Designing an antibody Fv against an RlpA family lipoprotein

The target is a septal ring lytic transglycosylase RlpA family lipoprotein from Nitriliruptoria.

Target sequence: MPRPGRQDNTGRGGSARVRGRRTACGTVFDPAELTLASRELKCGTRVRITGPTAASVDATVTDWAPAEWTGRRFDLSQATFESIHHLGAGVIDVTVTVRD

Starting heavy (HC) and light (LC) chains, each numbered sequentially: VH: EVQLQESGPSLVKPSQTLSLTCSVTGDSITNGKWSWIRKFPGNKLEYMGYINSGGGTVYHPSLKSRISITRDTSKNQYYLQLNSVTTEDTATYYCASLPRGVWGAGTTVTVSS VL: DIVLTQSPATLSVTPGDSVSLSCRASQSISNVLHWYQQKSHESPRLLIKYASYSASGIPSRFSGSGSGTDFTLSINSVETEDFGMYFCQQRYGSIATFGGGTKLEIK

Backbone model:
Amino acid sequence: MPRPGRQDNTGRGGSARVRGRRTACGTVFDPAELTLASRELKCGTRVRITGPTAASVDATVTDWAPAEWTGRRFDLSQATFESIHHLGAGVIDVTVTVRD
Amino acid sequence: EVQLQESGPSLVKPSQTLSLTCSVTGDSITNGKWSWIRKFPGNKLEYMGYINSGGGTVYHPSLKSRISITRDTSKNQYYLQLNSVTTEDTATYYCASLPRGVWGAGTTVTVSS
Amino acid sequence: DIVLTQSPATLSVTPGDSVSLSCRASQSISNVLHWYQQKSHESPRLLIKYASYSASGIPSRFSGSGSGTDFTLSINSVETEDFGMYFCQQRYGSIATFGGGTKLEIK
Repeated sequence: MPRPGRQDNTGRGGSARVRGRRTACGTVFDPAELTLASRELKCGTRVRITGPTAASVDATVTDWAPAEWTGRRFDLSQATFESIHHLGAGVIDVTVTVRD
Repeated sequence: EVQLQESGPSLVKPSQTLSLTCSVTGDSITNGKWSWIRKFPGNKLEYMGYINSGGGTVYHPSLKSRISITRDTSKNQYYLQLNSVTTEDTATYYCASLPRGVWGAGTTVTVSS
Repeated sequence: DIVLTQSPATLSVTPGDSVSLSCRASQSISNVLHWYQQKSHESPRLLIKYASYSASGIPSRFSGSGSGTDFTLSINSVETEDFGMYFCQQRYGSIATFGGGTKLEIK
């Protein structure tokens, strides 16, 4: 079967601040690393994340979350979030595009 | 490894425009946001502003009337222009990617007759 | 502007002493507070990120704590290479700001 082309995945993204916990991908969470959590993308997937003002940043999927009841599709590390919007906004709309 | 390097004149006369270049290696300036910061002789740090991945800018309000941050994505460089300088603009100027925690070495600019 | 007030302005100590440096924000900035060391003629060196996370390669004698408006940088058993300027920085707001600095000097 042909592999699907590049995906655009939109949803709400928040920031994660839990220090030192082990991620679902077997890493230790660090809010200053350019990372995100996704229920859909596999560990190690490289993505470009585009925020509300068309600002973008590259990051790596390192965790599985957030839970669906939260209403968020992605959790961004604080460094990832602040690369595209100020952290005081709390939750923003993002588009996540898989990169080669 | 991301690296930043400032370049430009070390001496500028009052009322002229200060122009600096930041050359970036190890990542594209279309990824994330890229800042200018300066340190005055009294060890005070001032955040001047940034340019984001899409070319949008945000400036410190005290500088907004005379600052411009631009870029050339083909050269992977971004630039600082500060118009109508006075001796109070004498400082060491840094380019930086603050979310990455990476700073250039800094370049000292003296504004003097 | 979010104002960061650092205290004391100068802290005189003997090597081996343990010290705490204070940074107070004019409004809540959650944990978005970073600590830098800067020695003469050098770029700022990131010590602590997001209030309590050590930057890569930073000695364990440096630690950070706090949230909201009150933040502390602690240095357990000061070494001779630790003397210099210390700055806090916030990036919670749309414009980053720095504190006025604390000078750590030998007594």

All structures and binding outcomes here are computed rather than measured, with outcomes based on a model's interface score.

The first mutant, HC N52H with LC S30D, is predicted to strengthen binding over the start. HC H52 rests against target A55, as the asparagine did. LC S30 had no stable partner, whereas the aspartate forms a salt bridge with target R17. HC T30 also gains a backbone hydrogen bond to target R48. The charge pair plausibly helps, though neither mutation is tested alone. This becomes the working design.

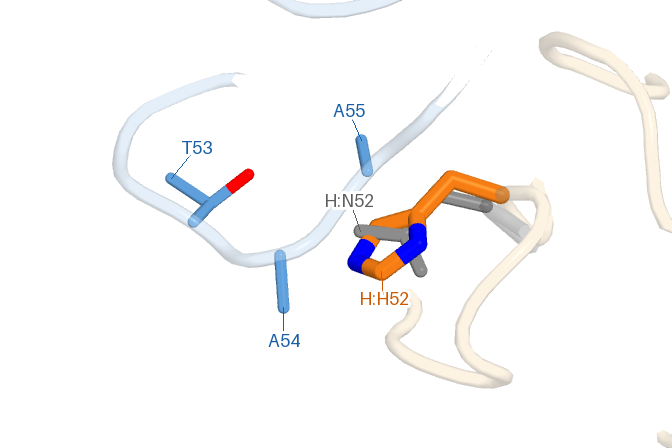
HC N52H, with the old side chain gray, the new one orange, and target T53, A54 and A55 blue. Here and below, any dashes link polar atoms that lie close in one sampled model; some don't hold up in repeat predictions, and the text doesn't count them.

With HC G54A and LC V32A, predicted affinity increases. The added HC methyl group packs against target A54, which glycine only grazed. The smaller LC A32 largely lets go of target L87, but LC Y92 gains a backbone hydrogen bond there, and LC R91 now packs against target E82. Trimming the valine may let its neighbors settle closer. Both mutations are kept.

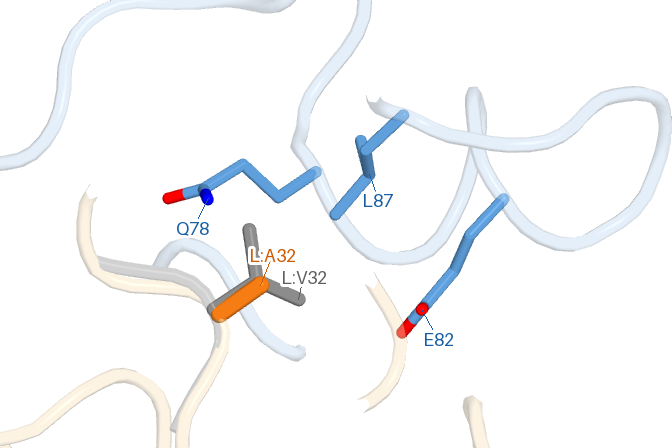
LC V32A beside target Q78, E82 and L87.

HC K33Y/R100M is inferior to the working design by the score. HC K33 donated a hydrogen bond to the backbone of target E82; tyrosine engages the side chain instead, and HC P99 loses its packing there. The ring may fit less comfortably than flexible lysine. HC position 100 has no lasting target contact either way.

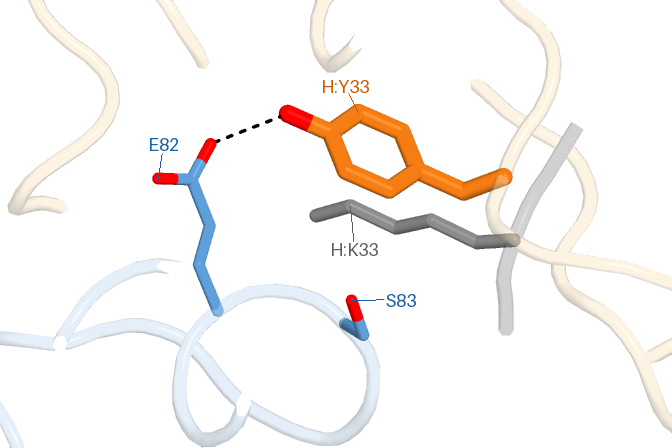
HC K33Y with target E82 and S83.

Combining HC A54N with LC Y92A brings a large predicted loss. The asparagine trades packing against target A54 for a hydrogen bond to the backbone of target T53. LC Y92 held target L87 and G88 through packing and backbone hydrogen bonds, and alanine scarcely reaches them. A bulky side chain probably helps position this backbone.

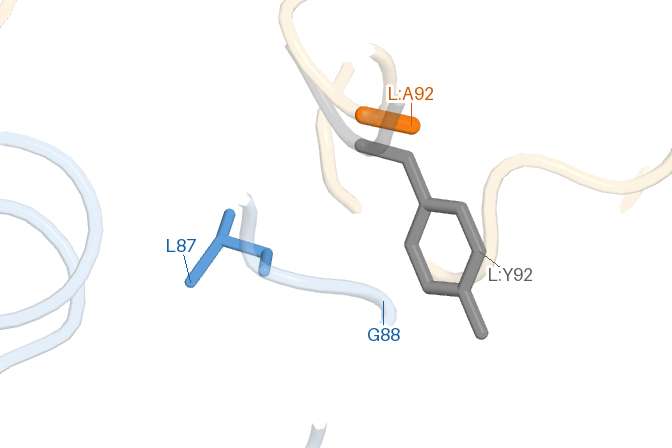
LC Y92A with target L87 and G88.

For HC T30L with LC Y50H, predicted affinity decreases sharply. HC L30 preserves the backbone bond to target R48, so suspicion falls on the histidine. It still lies against target P31, A32 and Q78, but a hydrogen bond to Q78 replaces tyrosine's bonds to target E82 and the A79 backbone. The shorter side chain apparently cannot match the hydroxyl's reach.

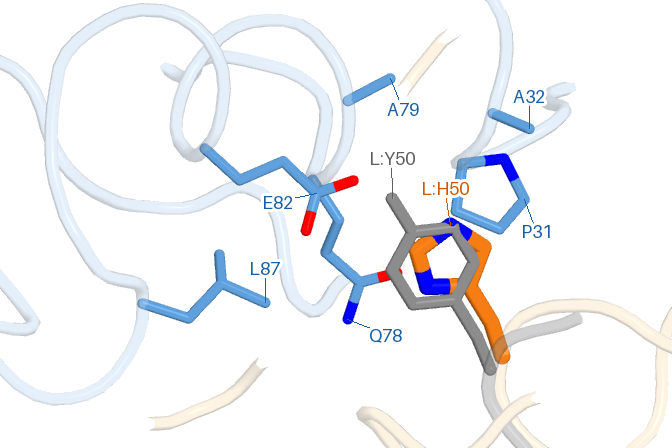
LC Y50H among target P31, A32, Q78, A79 and E82.

HC G101S with LC S94D gives a predicted gain. HC position 101 has no consistent target contact before or after, and LC D94 leans on target H86 just as serine did. Aspartate could suit a neighboring histidine electrostatically, but the contacts do not explain the result. Both mutations join the working design.

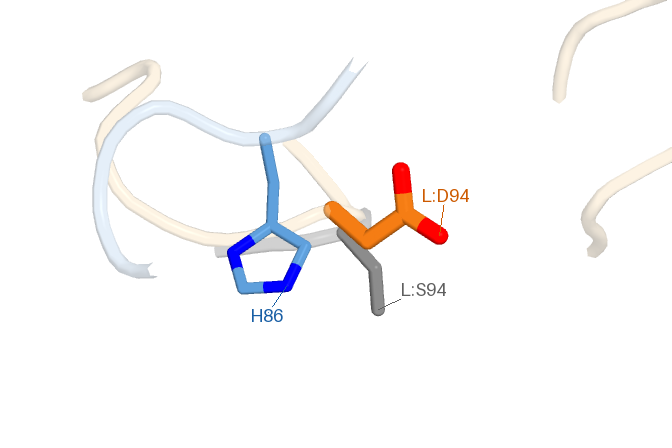
LC S94D next to target H86.

The mutant HC T30R with LC R91K is far inferior by the score. HC R30 retains the backbone bond to target R48. LC K91 keeps the salt bridge to target E82 but loses arginine's packing there, and LC Y92 stops packing against target L87. Charge alone seems insufficient here, although the HC mutation may contribute.

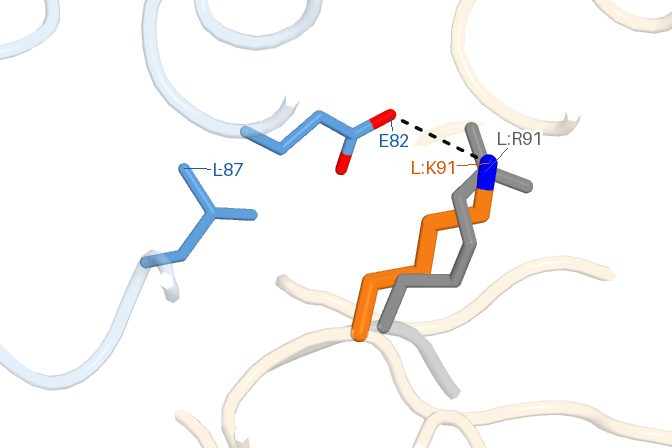
LC R91K with target E82 and L87.

LC Y50S/Y92S is predicted to weaken binding greatly. LC S50 offers only a hydrogen bond to target Q78 in place of tyrosine's packing and polar network. LC S92 keeps the backbone bond to target G88 but loses the packing and the bond to target L87. Serine is probably too small to cover either surface.

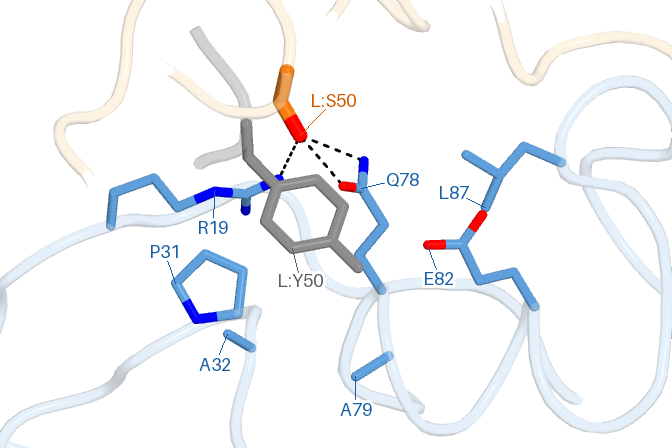
LC Y50S among target P31, A32, Q78, A79 and E82.

Predicted affinity decreases with LC Y50I/G93L. Isoleucine still meets target P31 and Q78, but gives up A32 and has no hydroxyl to bond with A79 or E82. LC L93, like glycine, only brushes target H86. Hydrophobic bulk thus appears to be an incomplete substitute for LC Y50.

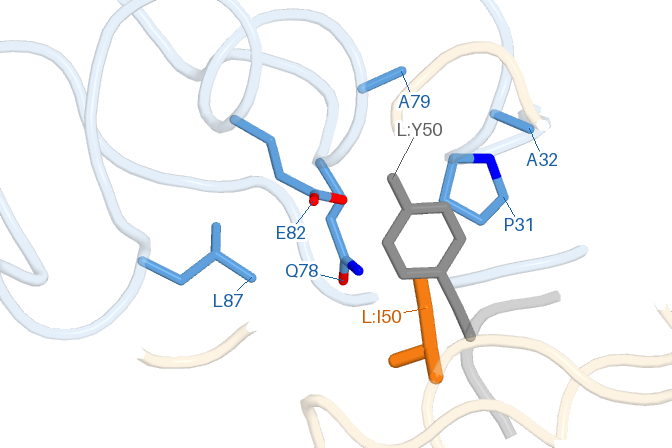
LC Y50I with target P31, A32, Q78, A79 and E82.

HC G32E/S53V produces a large predicted loss. Both original residues hydrogen-bonded to target S56, glycine backbone to backbone and serine to its backbone and side chain. Glutamate finds no stable partner, and valine, lacking a hydroxyl, rests against target A55. HC N31 also releases target D58, suggesting a looser hold along this whole strand.

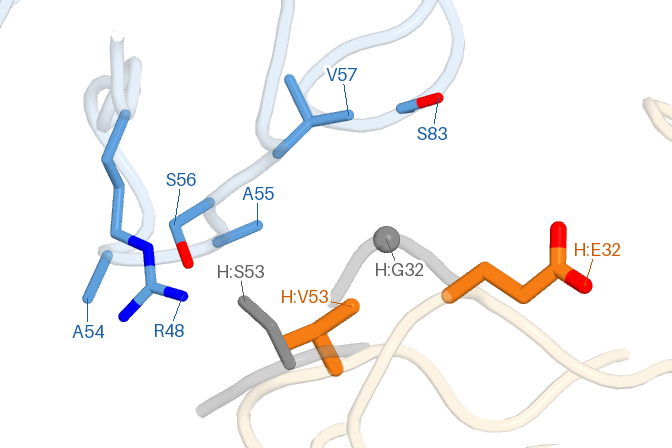
HC G32E/S53V near target A55, S56 and V57.

HC G32D with LC N31D is inferior by the score. HC D32 exchanges the backbone bond with target S56 for a hydrogen bond to target S83, on a helix. LC D31 loses asparagine's hydrogen bond to target Q78, perhaps because a carboxylate cannot act as a donor. Either change could be responsible.

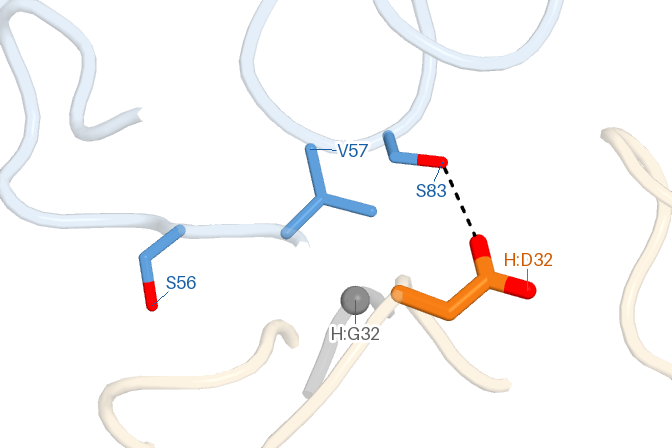
HC G32D with target S56, V57 and S83.

With HC N31S/G32D, predicted affinity decreases steeply. The aspartate again swaps target S56 for S83. HC N31 lay against target V57 and D58 and bonded to the D58 backbone, while the shorter serine hardly reaches them. Losing adjacent holds on one strand may explain why this fares worse than the previous mutant.

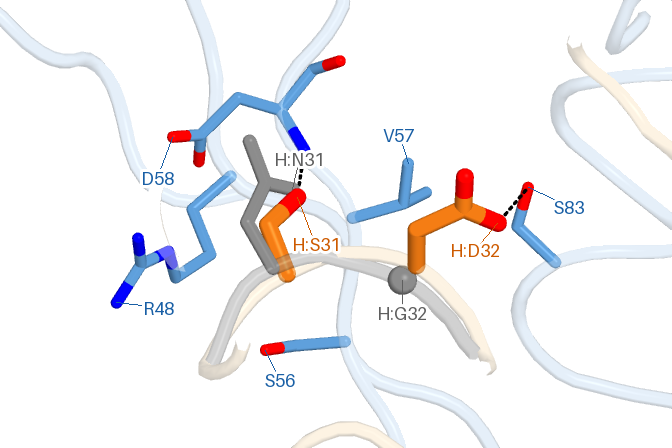
HC N31S/G32D beside target S56, V57, D58 and S83.

Pairing HC S53V with LC Y53M is predicted to weaken binding. Methionine maintains tyrosine's contact with target P31, while valine again forfeits the hydrogen bonds to target S56. The missing serine hydroxyl is the likelier cause, and new packing between HC K33 and target I84 evidently does not compensate.

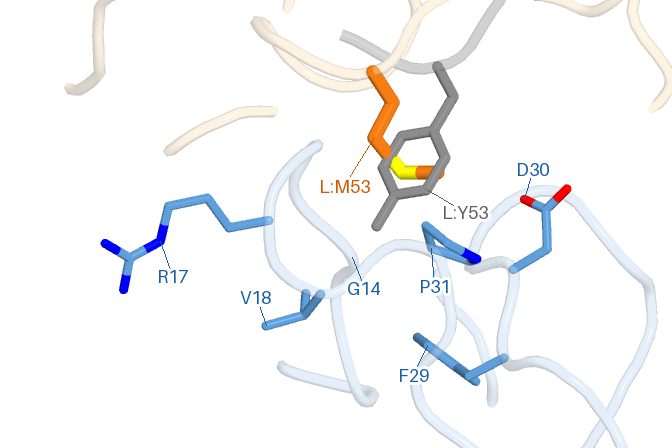
LC Y53M near target F29, D30 and P31.

HC L98N with LC Y92L yields a predicted loss. Leucine reproduces tyrosine's packing and backbone bonds at target L87 and G88. HC position 98, previously without a regular target contact, now just skims target S83. These contacts leave the decline unexplained.

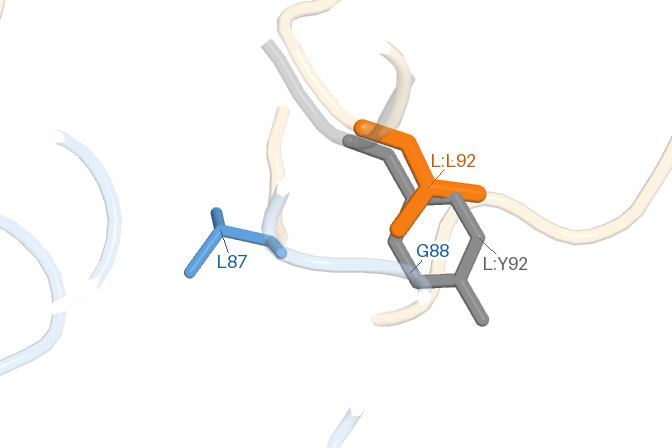
LC Y92L against target L87 and G88.

HC G32R/H52I comes out inferior by the score. Isoleucine sits against target A55 as histidine did. Arginine reaches target L34 but sacrifices the backbone bond to target S56. Acidic replacements also lost that bond, so the difficulty is probably accommodating a side chain, whatever its charge.

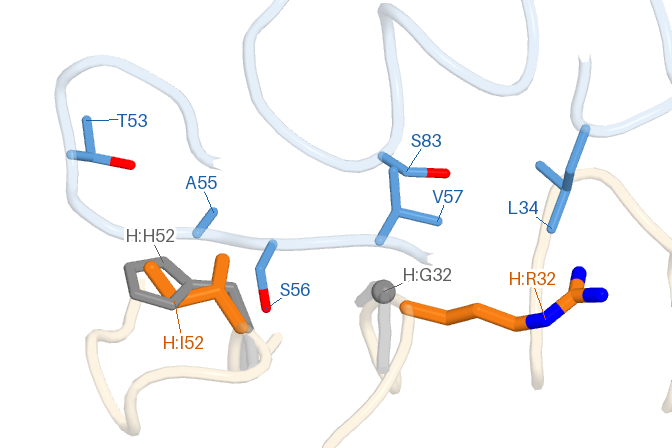
HC G32R/H52I with target L34, A55 and S56.

HC G32S with LC R91Y is predicted to weaken binding substantially. Even serine loses glycine's bond to target S56, and HC N31 comes off target D58. LC Y91 packs against target E82, H85 and H86 and bonds to the L87 backbone, but cannot form the E82 salt bridge. The bridge from LC K49 to target D30 disappears too. Added packing seemingly cannot repay these polar losses.

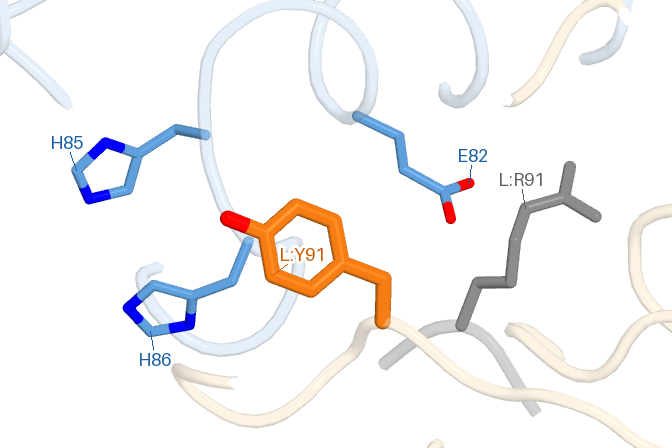
LC R91Y with target E82, H85 and H86.

The best design overall is the working design carrying HC N52H/G54A/G101S and LC S30D/V32A/S94D, a large predicted gain over the start, with a confidently modelled interface.

Final sequence: VH: EVQLQESGPSLVKPSQTLSLTCSVTGDSITNGKWSWIRKFPGNKLEYMGYIHSAGGTVYHPSLKSRISITRDTSKNQYYLQLNSVTTEDTATYYCASLPRSVWGAGTTVTVSS VL: DIVLTQSPATLSVTPGDSVSLSCRASQSIDNALHWYQQKSHESPRLLIKYASYSASGIPSRFSGSGSGTDFTLSINSVETEDFGMYFCQQRYGDIATFGGGTKLEIK

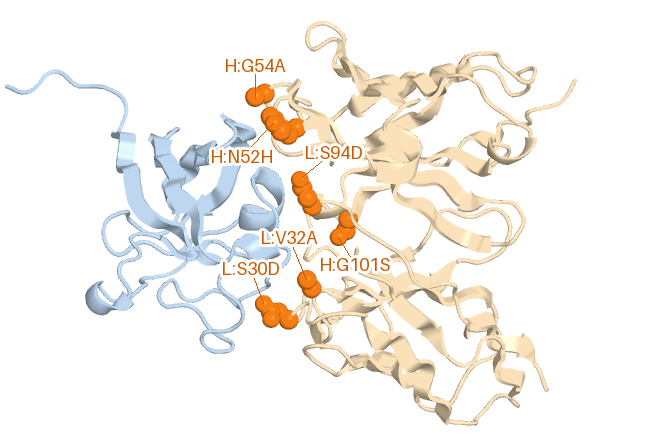
The final complex, with the target pale blue, the binder pale orange and the mutated side chains as orange spheres.

The predictions favor a binder that holds the target's strand around S56 together with its surface from Q78 to G88. Because mutations came in pairs, individual preferences remain inferences. Along the strand, they are glycine at HC 32 for backbone pairing, a serine hydroxyl at HC 53, and asparagine at HC 31 to reach target D58, with HC H52 and A54 packing alongside.

Around target E82, the predictions favor arginine at LC 91 for charge and packing, tyrosine at LC 50 for its ring and hydroxyl, and lysine at HC 33 to bond with the backbone. Target L87 and G88 suit a bulky residue at LC 92, with tyrosine faring best. At the edges, LC D30 and K49 complement target R17 and D30 respectively, and LC D94 sits against target H86. The changes to avoid are adding a side chain at HC 32, shrinking LC Y50 or Y92, replacing LC R91, and trading well-placed polar contacts for hydrophobic bulk.